A binder at this site faces a mixed chemical problem: on a largely helical surface, acidic and basic side chains lie among aromatic and aliphatic ones, so covering the greasy parts risks burying charges without partners. The target is a thioredoxin domain-containing protein from Schistosoma, possibly just one domain of it, and the binder is an antibody Fv. Every structure and outcome here is computed, and none comes from an assay.

Target sequence: MNIRVILCERCGPCKILGPRLENIMKSYMNSVLLAKVDVDQLDTVAEKYKIKVVPTVISIKNGKEIERFEGAKEEEFIRRKIEYVLAHNG

Starting antibody: VH: EVQLVESGGSVVQPGRALRLSCAASGITFNTVYEYWVRQAPGKGLEWLGVISGTLGKTYYADSVKGRFTISRDNSKNTLYLQMNSLRIEDTAVYYCAKDLVSTGDTFVNNVVWGQGTTVTVSS VL: QSVLTQPRSVSGSPGQSVTISCTGTSSDVGYLGFVSWYQQHPGKAPKFMIYDDSKRASGVPDRFSGSKSGNTASLIISGLQAEDEADYYCSSLGRNMKDVFGGGTQLTVL

Predicted starting complex, target first:
């Protein structure tokens, strides 16, 4: 399963979310690949996923978007969402 | 459909131990989280702890940490609550609950509860 | 420790609408978190009603809806029916992956 974070390096919420996600991913290294995508550097990804707000976190399994959320959510929210996506074998 | 059945509730004296079981049947969804929740007579719901379906990691409420242990046997579809050093304030109906998600293309979330099993701690 | 505040009781007449509130913080109820709602009839186990603030669980009538504004979530029951008389609990995640329930709200249908 891949998680793509669409962010802007200067964005306050993005500065909070990035390290938070890296810490969370330590629990899921064998199941989840984290990729950070800066909208200022890779605009085509933002267009492909129709990004309207940064940061946006998109969960992808088998090339298909499963779920997304916006903003620098709390760690517990993020862990709960990861668990749901991992349990959803779609 | 999905059914959860708790068992093992009884009347016990303070300081004793008791193990509750939660047997699951009819599950076609994948388990995300498995919970124990209790409700003292005339009181609200109290979350006791959780085991994650993916990582097997456990978290406990402060009121029971160090005394209660959650475990599971996936081959028997059974969740356990080991309760040690029981106190009078542990008197309650104990529920198990399972947080489930669908497989396939459509995401569906459901939380299923058992009927409860009663634990009475009295001298 | 997280505390979710609900009114002790609310009442309404058949056919009316009632709202049950659940107030917390930005991290549990508010923008950074999420809320679930459960219904419990006397002597019965809780029933899963609403998740992710506003999504109805399978089999829940559409007269039940959830919303939130700021750090307050609301369970809204329209077209009130006698069988809606029950206790209602909100829940969210607290610190350290610990779930928390509100104190519960007793709904009386008059």
């Amino acid at each position: 399963m891949n998680i793509r974070v669409i962010l802007c390096e200067r964005c306050g919420p993005c500065k909070i979310l990035g390290p938070r996600l890296e810490n969370i991913m330590k629990s899921y290294m064998n199941s989840v690949l984290l990729a950070k995508v800066d909208v200022d550097q890779l605009d085509t990804v933002a267009e492909k996923y129709k990004i309207k707000v940064v940061p946006t976190v998109i969960s992808i399994k088998n090339g298909k978007e499963i779920e997304r959320f916006e903003g620098a959510k709390e760690e517990e929210f993020i862990r709960r969402k990861i668990e749901y996506v991992l349990a959803h074998n779609g | 459909e999905v059914q959860l059945v708790e068992s093992g509730g009884s009347v016990v004296q303070p300081g004793r131990a008791l193990r509750l079981s939660c047997a699951a049947s009819g599950i076609t969804f994948n388990t995300v989280y498995e919970y124990w929740v209790r409700q003292a007579p005339g009181k609200g719901l109290e979350w006791l702890g959780v085991i994650s379906g993916t990582l097997g990691k456990t978290y406990y409420a402060d009121s029971v940490k160090g005394r209660f242990t959650i475990s599971r046997d996936n081959s028997k579809n059974t969740l356990y609550l080991q309760m040690n050093s029981l106190r009078i304030e542990d008197t309650a109906v104990y529920y198990c609950a399972k947080d489930l998600v669908s497989t396939g293309d459509t995401f569906v979330n459901n939380v299923v509860w058992g009927q409860g099993t009663t634990v009475t701690v009295s001298s | 420790q997280s505390v979710l505040t609900q009114p002790r009781s609310v009442s309404g007449s058949p056919g009316q609408s009632v709202t049950i509130s659940c107030t917390g913080t930005s991290s549990d109820v508010g923008y950074l978190g999420f809320v679930s709602w459960y219904q419990q009839h006397p002597g019965k186990a809780p029933k899963f009603m609403i998740y992710d603030d506003s999504k109805r669980a399978s089999g829940v009538p559409d007269r039940f809806s959830g919303s939130k504004s700021g750090n307050t979530a609301s369970l809204i029951i329209s077209g009130l029916q006698a069988e809606d008389e029950a206790d209602y609990y909100c829940s969210s995640l607290g610190r350290n992956m610990k779930d928390v329930f509100g104190g519960g709200t007793q709904l009386t249908v008059l």

Residues are numbered sequentially along each chain. Each round modifies the baseline, the best design so far.

Q: The starting antibody has no reliable modelled pose, so its contacts are unknown. With heavy-chain Thr54Val and light-chain Phe34Ser/Arg95Lys, is predicted binding weaker or stronger?

A: Stronger, and this becomes the baseline. A defined complex emerges, with Val54 against target Glu83 and Leu86, Ser34 against target Phe77, and Lys95 grazing target Glu76. Trading a hydroxyl for a methyl plausibly suits the neighbouring leucine, but no swap can be credited individually.

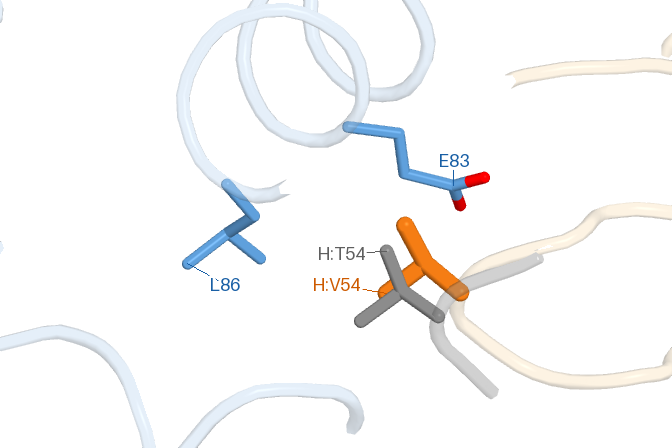
Heavy-chain Thr54Val beside target Glu83 and Leu86, with the old side chain gray, the new one orange and target residues blue. Only one of the repeated predictions is pictured each time, with dashes for its possible hydrogen bonds; the discussion ignores those that don't recur across predictions.

Q: Light-chain Leu32, in CDR-L1, rests against target Glu74, and their backbones share a hydrogen bond. Does predicted binding rise after Leu32Asn?

A: No, it falls. Asn32 touches target Lys73 and loses both links to Glu74, though heavy-chain Phe107 gains contact with target Glu67. The smaller, polar side chain may let the loop slip out of its backbone pairing.

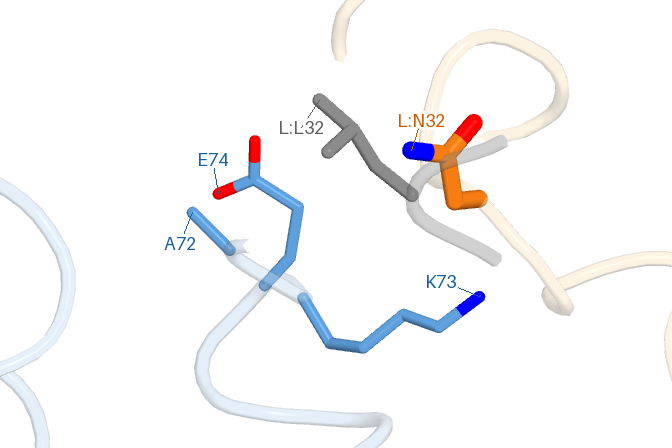
Light-chain Leu32Asn with target Ala72, Lys73 and Glu74.

Q: Light-chain Leu93, in CDR-L3, lies against target Glu76 and Arg80. Can I order Leu93Phe without expecting to lose binding?

A: Yes, predicted binding holds about steady, and the baseline stays. Phe93 keeps Arg80 and exchanges Glu76 for target Phe77. A ring apparently fits without adding much.

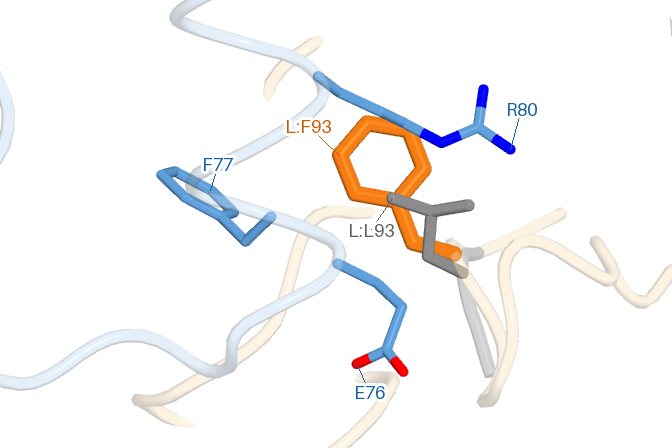
Light-chain Leu93Phe with target Glu76, Phe77 and Arg80.

Q: Heavy-chain Val32 contacts target Glu83 and Tyr84, while light-chain Leu32 pairs with target Glu74. Weaker or stronger in the model: the binder with heavy-chain Val32Ile and light-chain Leu32Tyr?

A: Weaker. Ile32 adds target Ala87, and Tyr32 keeps the backbone bond while reaching target Ile16 and Ala72. Neighbouring binder residues gain contacts too, but heavy-chain Val54 loses target Leu86. The added bulk may shift the docking, though either swap could be responsible.

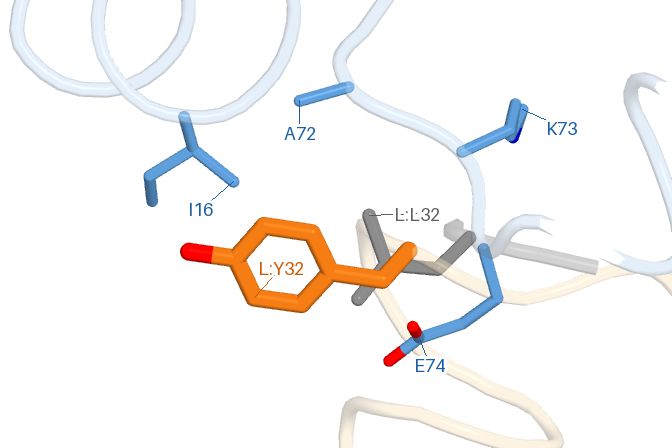
Light-chain Leu32Tyr with target Ile16, Ala72, Lys73 and Glu74.

Q: Light-chain Asn96 makes a backbone hydrogen bond to target Glu76. Does predicted binding rise after Asn96Ser?

A: No, it stays roughly flat, and the swap is not kept. Ser96 makes the same bond. Because that bond uses the main chain, another small polar residue can probably serve equally well.

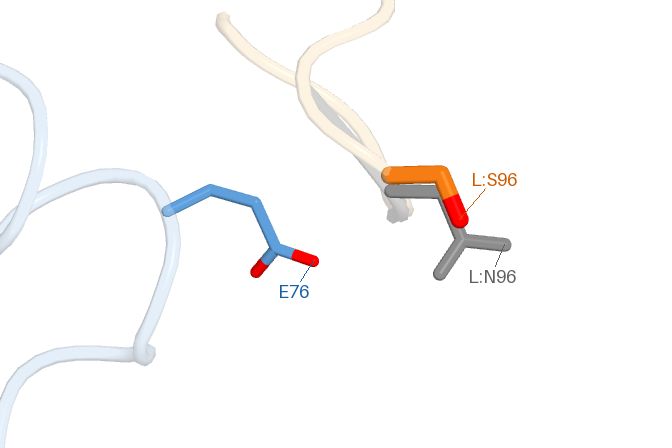
Light-chain Asn96Ser with target Glu76.

Q: Heavy-chain Ser102, in CDR-H3, makes a backbone hydrogen bond to target His88. Can I order Ser102Ile without expecting to lose binding?

A: No, predicted binding drops. Ile102 has no lasting contact with the target, and light-chain Met97 loses target Arg79. A bulky, beta-branched side chain may disfavor the loop shape that presents the backbone to His88.

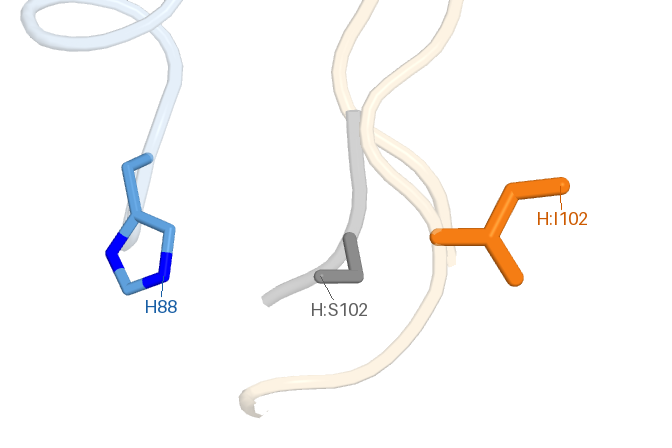
Heavy-chain Ser102Ile with target His88.

Q: In the light chain, Leu93 contacts target Glu76 and Arg80, Gly94 grazes Glu76, and Asn96 bonds to it through the backbone. With Leu93Phe/Gly94Arg/Asn96Tyr, is predicted binding weaker or stronger?

A: Weaker. Phe93 touches target Glu76, Phe77 and Arg80, but Arg94 and Tyr96 only brush Glu76, with no salt bridge from the arginine and the backbone bond gone. Leu93Phe alone was neutral, so suspicion falls on the other swaps or the combination.

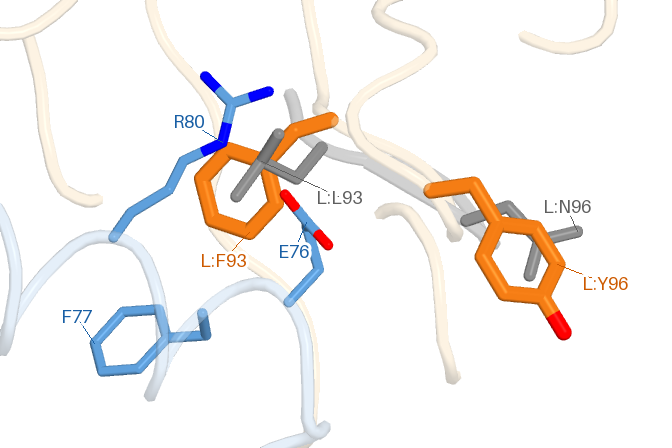
Light-chain Leu93Phe/Asn96Tyr with target Glu76, Phe77 and Arg80.

Q: Heavy-chain Gly104 hydrogen-bonds through its backbone to target His88, and light-chain Gly94 skims target Glu76. Does predicted binding rise after heavy-chain Gly104Leu and light-chain Gly94Lys?

A: No, it falls sharply, leaving no trustworthy pose. Glycine allows tight turns and close approaches that larger residues cannot match. Either loop may need that freedom, and this round cannot say which.

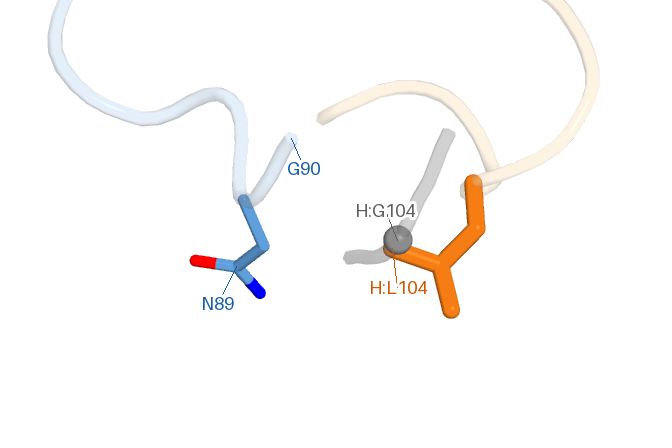
Heavy-chain Gly104Leu with target Asn89 and Gly90.

Q: Heavy-chain Phe107 nestles against target Ile66, Tyr84 and His88, while light-chain Lys95 only grazes target Glu76. Can I order heavy-chain Phe107Asp and light-chain Lys95Asn without expecting to lose binding?

A: No, predicted binding drops steeply, and the model finds no dependable pose. Putting a carboxylate in place of a ring on a largely hydrophobic patch is the likelier cause, although neither swap is tested alone.

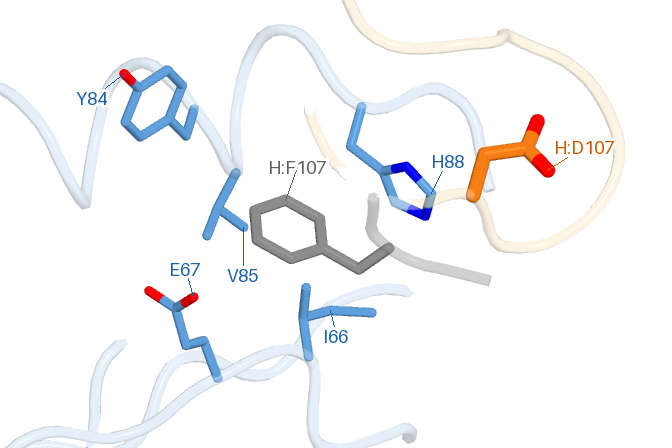
Heavy-chain Phe107Asp laid onto the baseline's pose, with target Ile66, Glu67, Tyr84, Val85 and His88.

Q: Light-chain Leu93 still sits against target Glu76 and Arg80. Weaker or stronger in the model: the binder with Leu93Arg?

A: Neither, so the baseline stands. Arg93 lies along Arg80 and hydrogen-bonds to target Tyr84, while heavy-chain Gly104 gains a backbone bond with target Asn89. These gains may offset the repulsion between the neighbouring arginines.

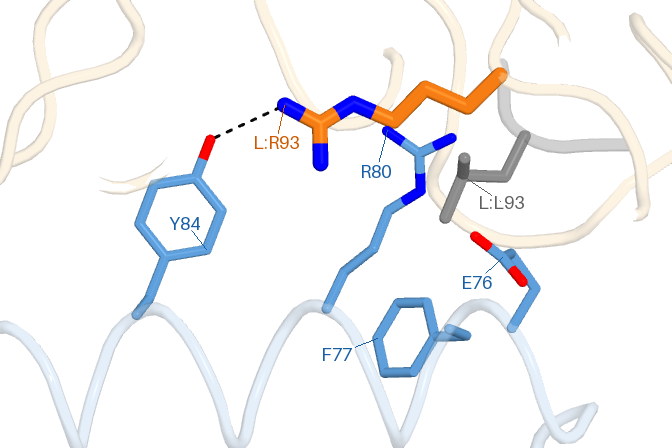
Light-chain Leu93Arg with target Glu76, Phe77, Arg80 and Tyr84.

Q: Heavy-chain Asp99 touches and hydrogen-bonds to target Tyr84, and light-chain Gly33 brushes target Lys73 and Phe77. Does predicted binding rise after heavy-chain Asp99Arg and light-chain Gly33Gln?

A: No, it falls. Arg99 hardly reaches Tyr84, and Gln33 meets target Glu74. In the heavy chain, Val54 gains a backbone bond to target Glu83 and Val101 touches Tyr84, but Tyr33 and Ser52 lose their bonds to Glu83, and Ser102 its bond to target His88. Disruption of this polar network probably explains the drop, whichever swap triggers it.

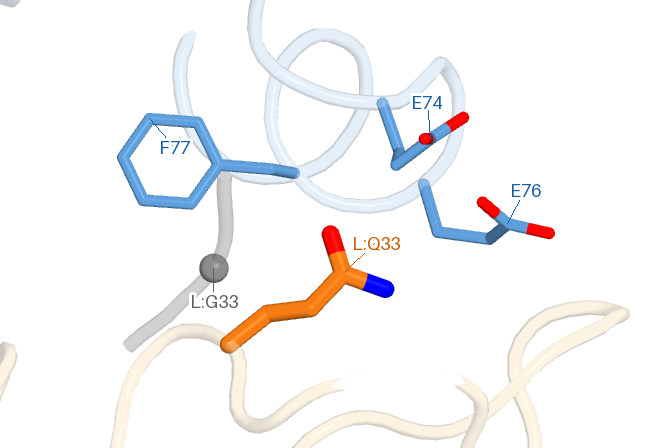
Light-chain Gly33Gln with target Glu74, Glu76 and Phe77.

Q: Light-chain Ser34 rests against target Phe77. Can I order Ser34Ile without expecting to lose binding?

A: Yes, predicted binding is about unchanged, and serine stays. Ile34 also reaches target Arg80 and Lys81, but extra hydrophobic contact with these flexible, charged residues seems to be worth little.

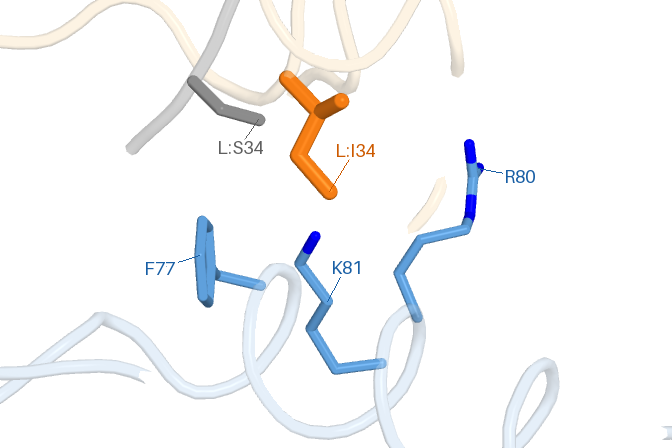
Light-chain Ser34Ile with target Phe77, Arg80 and Lys81.

Q: Heavy-chain Val101 sits against target Ala87 and His88. With Val101Lys, is predicted binding weaker or stronger?

A: Much weaker, and no credible pose remains. This swap comes alone, so the effect is its own. A long, charged side chain probably cannot settle where compact valine meets the end of the target helix.

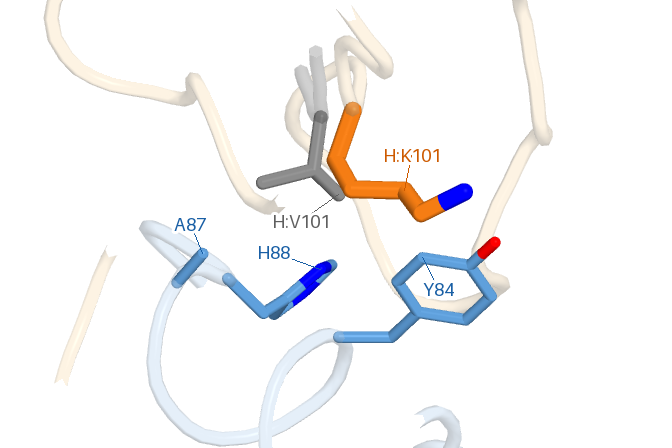
Heavy-chain Val101Lys with target Tyr84, Ala87 and His88.

Q: Light-chain Tyr31 touches target Gly71 and makes a backbone hydrogen bond to target Lys73, while light-chain Leu93 contacts target Glu76 and Arg80. Does predicted binding rise after Tyr31Arg/Leu93Tyr?

A: Yes, it rises, and both swaps enter the baseline. Arg31 keeps the backbone bond but leaves Gly71, and Tyr93 spans target Glu76, Phe77 and Arg80. Light-chain Met97 gains a backbone bond to Arg80, and heavy-chain Phe107 reaches target Glu67. The pair may seat the light chain better, but phenylalanine at 93 was neutral, so the ring alone is an unlikely explanation.

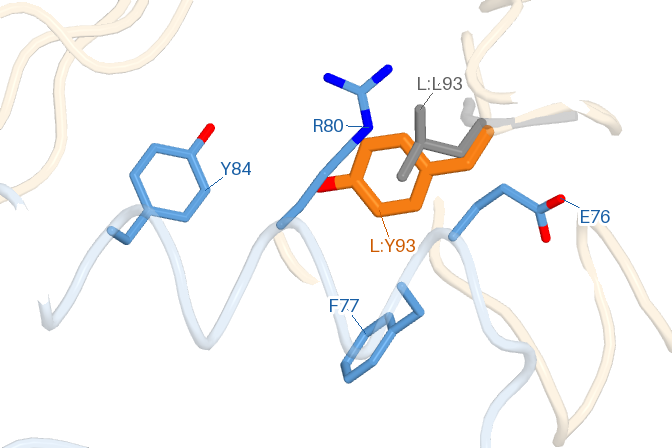
Light-chain Leu93Tyr with target Glu76, Phe77, Arg80 and Tyr84.

Q: Heavy-chain Gly53, in CDR-H2, makes no persistent contact with the target. Can I order Gly53Met without expecting to lose binding?

A: Yes, predicted binding improves, and the swap is kept. Met53 also stays clear of the target, while close contact with target Ala87 passes from heavy-chain Asn30 to Val32. The contacts do not explain the gain, which may be an indirect effect on loop shape.

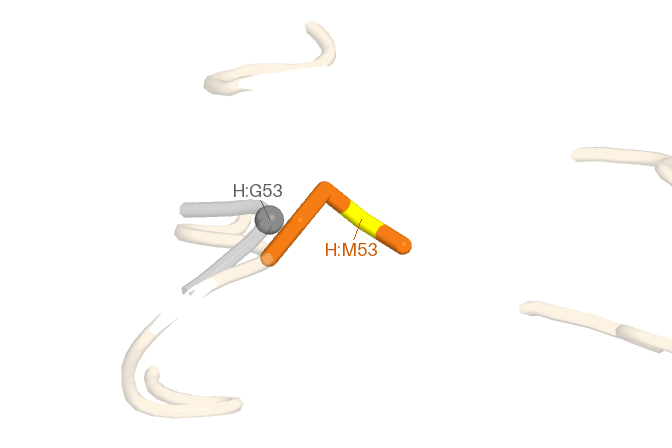
Heavy-chain Gly53Met, with no target residue close enough to be drawn.

The best design overall carries heavy-chain Gly53Met/Thr54Val and light-chain Tyr31Arg/Phe34Ser/Leu93Tyr/Arg95Lys. It is predicted to bind far better than the start, with a confidently modelled interface.

Final antibody: VH: EVQLVESGGSVVQPGRALRLSCAASGITFNTVYEYWVRQAPGKGLEWLGVISMVLGKTYYADSVKGRFTISRDNSKNTLYLQMNSLRIEDTAVYYCAKDLVSTGDTFVNNVVWGQGTTVTVSS VL: QSVLTQPRSVSGSPGQSVTISCTGTSSDVGRLGSVSWYQQHPGKAPKFMIYDDSKRASGVPDRFSGSKSGNTASLIISGLQAEDEADYYCSSYGKNMKDVFGGGTQLTVL

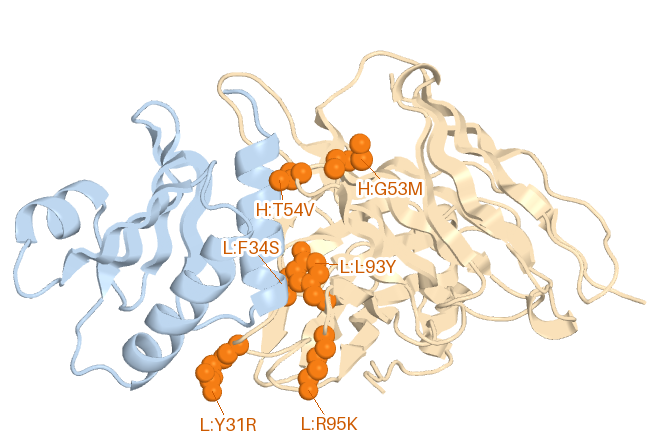
The whole final complex, with the target pale blue, the binder pale orange and side chains that differ from the start as orange spheres.

Q: What does this target want from a binder?

A: The predictions favor a close fit along the target helix from Glu76 to Ala87 and the loops at either end. In the heavy chain, that means compact, nonpolar Val101 at target Ala87 and His88, aromatic Phe107 over target Ile66, Tyr84 and Val85, and Val54 beside target Leu86. Small residues at heavy-chain 102 and 104 present the backbone to His88, and Asp99 bonds to Tyr84.

The target's charges have polar partners in the final model. Its Glu83 bonds to heavy-chain Tyr33 and Ser52, and its Arg80 to heavy-chain Tyr35 and light-chain Asp99. Light-chain Asp52 and Lys55 form salt bridges with target Lys81 and Glu67, respectively. Most of these partners are never varied, so their importance is inferred.

In the light chain, the predictions favor Leu32 pairing with target Glu74, a small polar residue at 96, and Arg31 together with Tyr93, while positions 34 and 93 tolerate some variety. They disfavor lysine at heavy-chain 101, isoleucine at heavy-chain 102 and asparagine at light-chain 32. Less certainly, since those swaps come in combinations, they argue against putting charge at heavy-chain 107, reversing it at heavy-chain 99, enlarging the CDR3 glycines, or adding bulk merely to touch more of the target.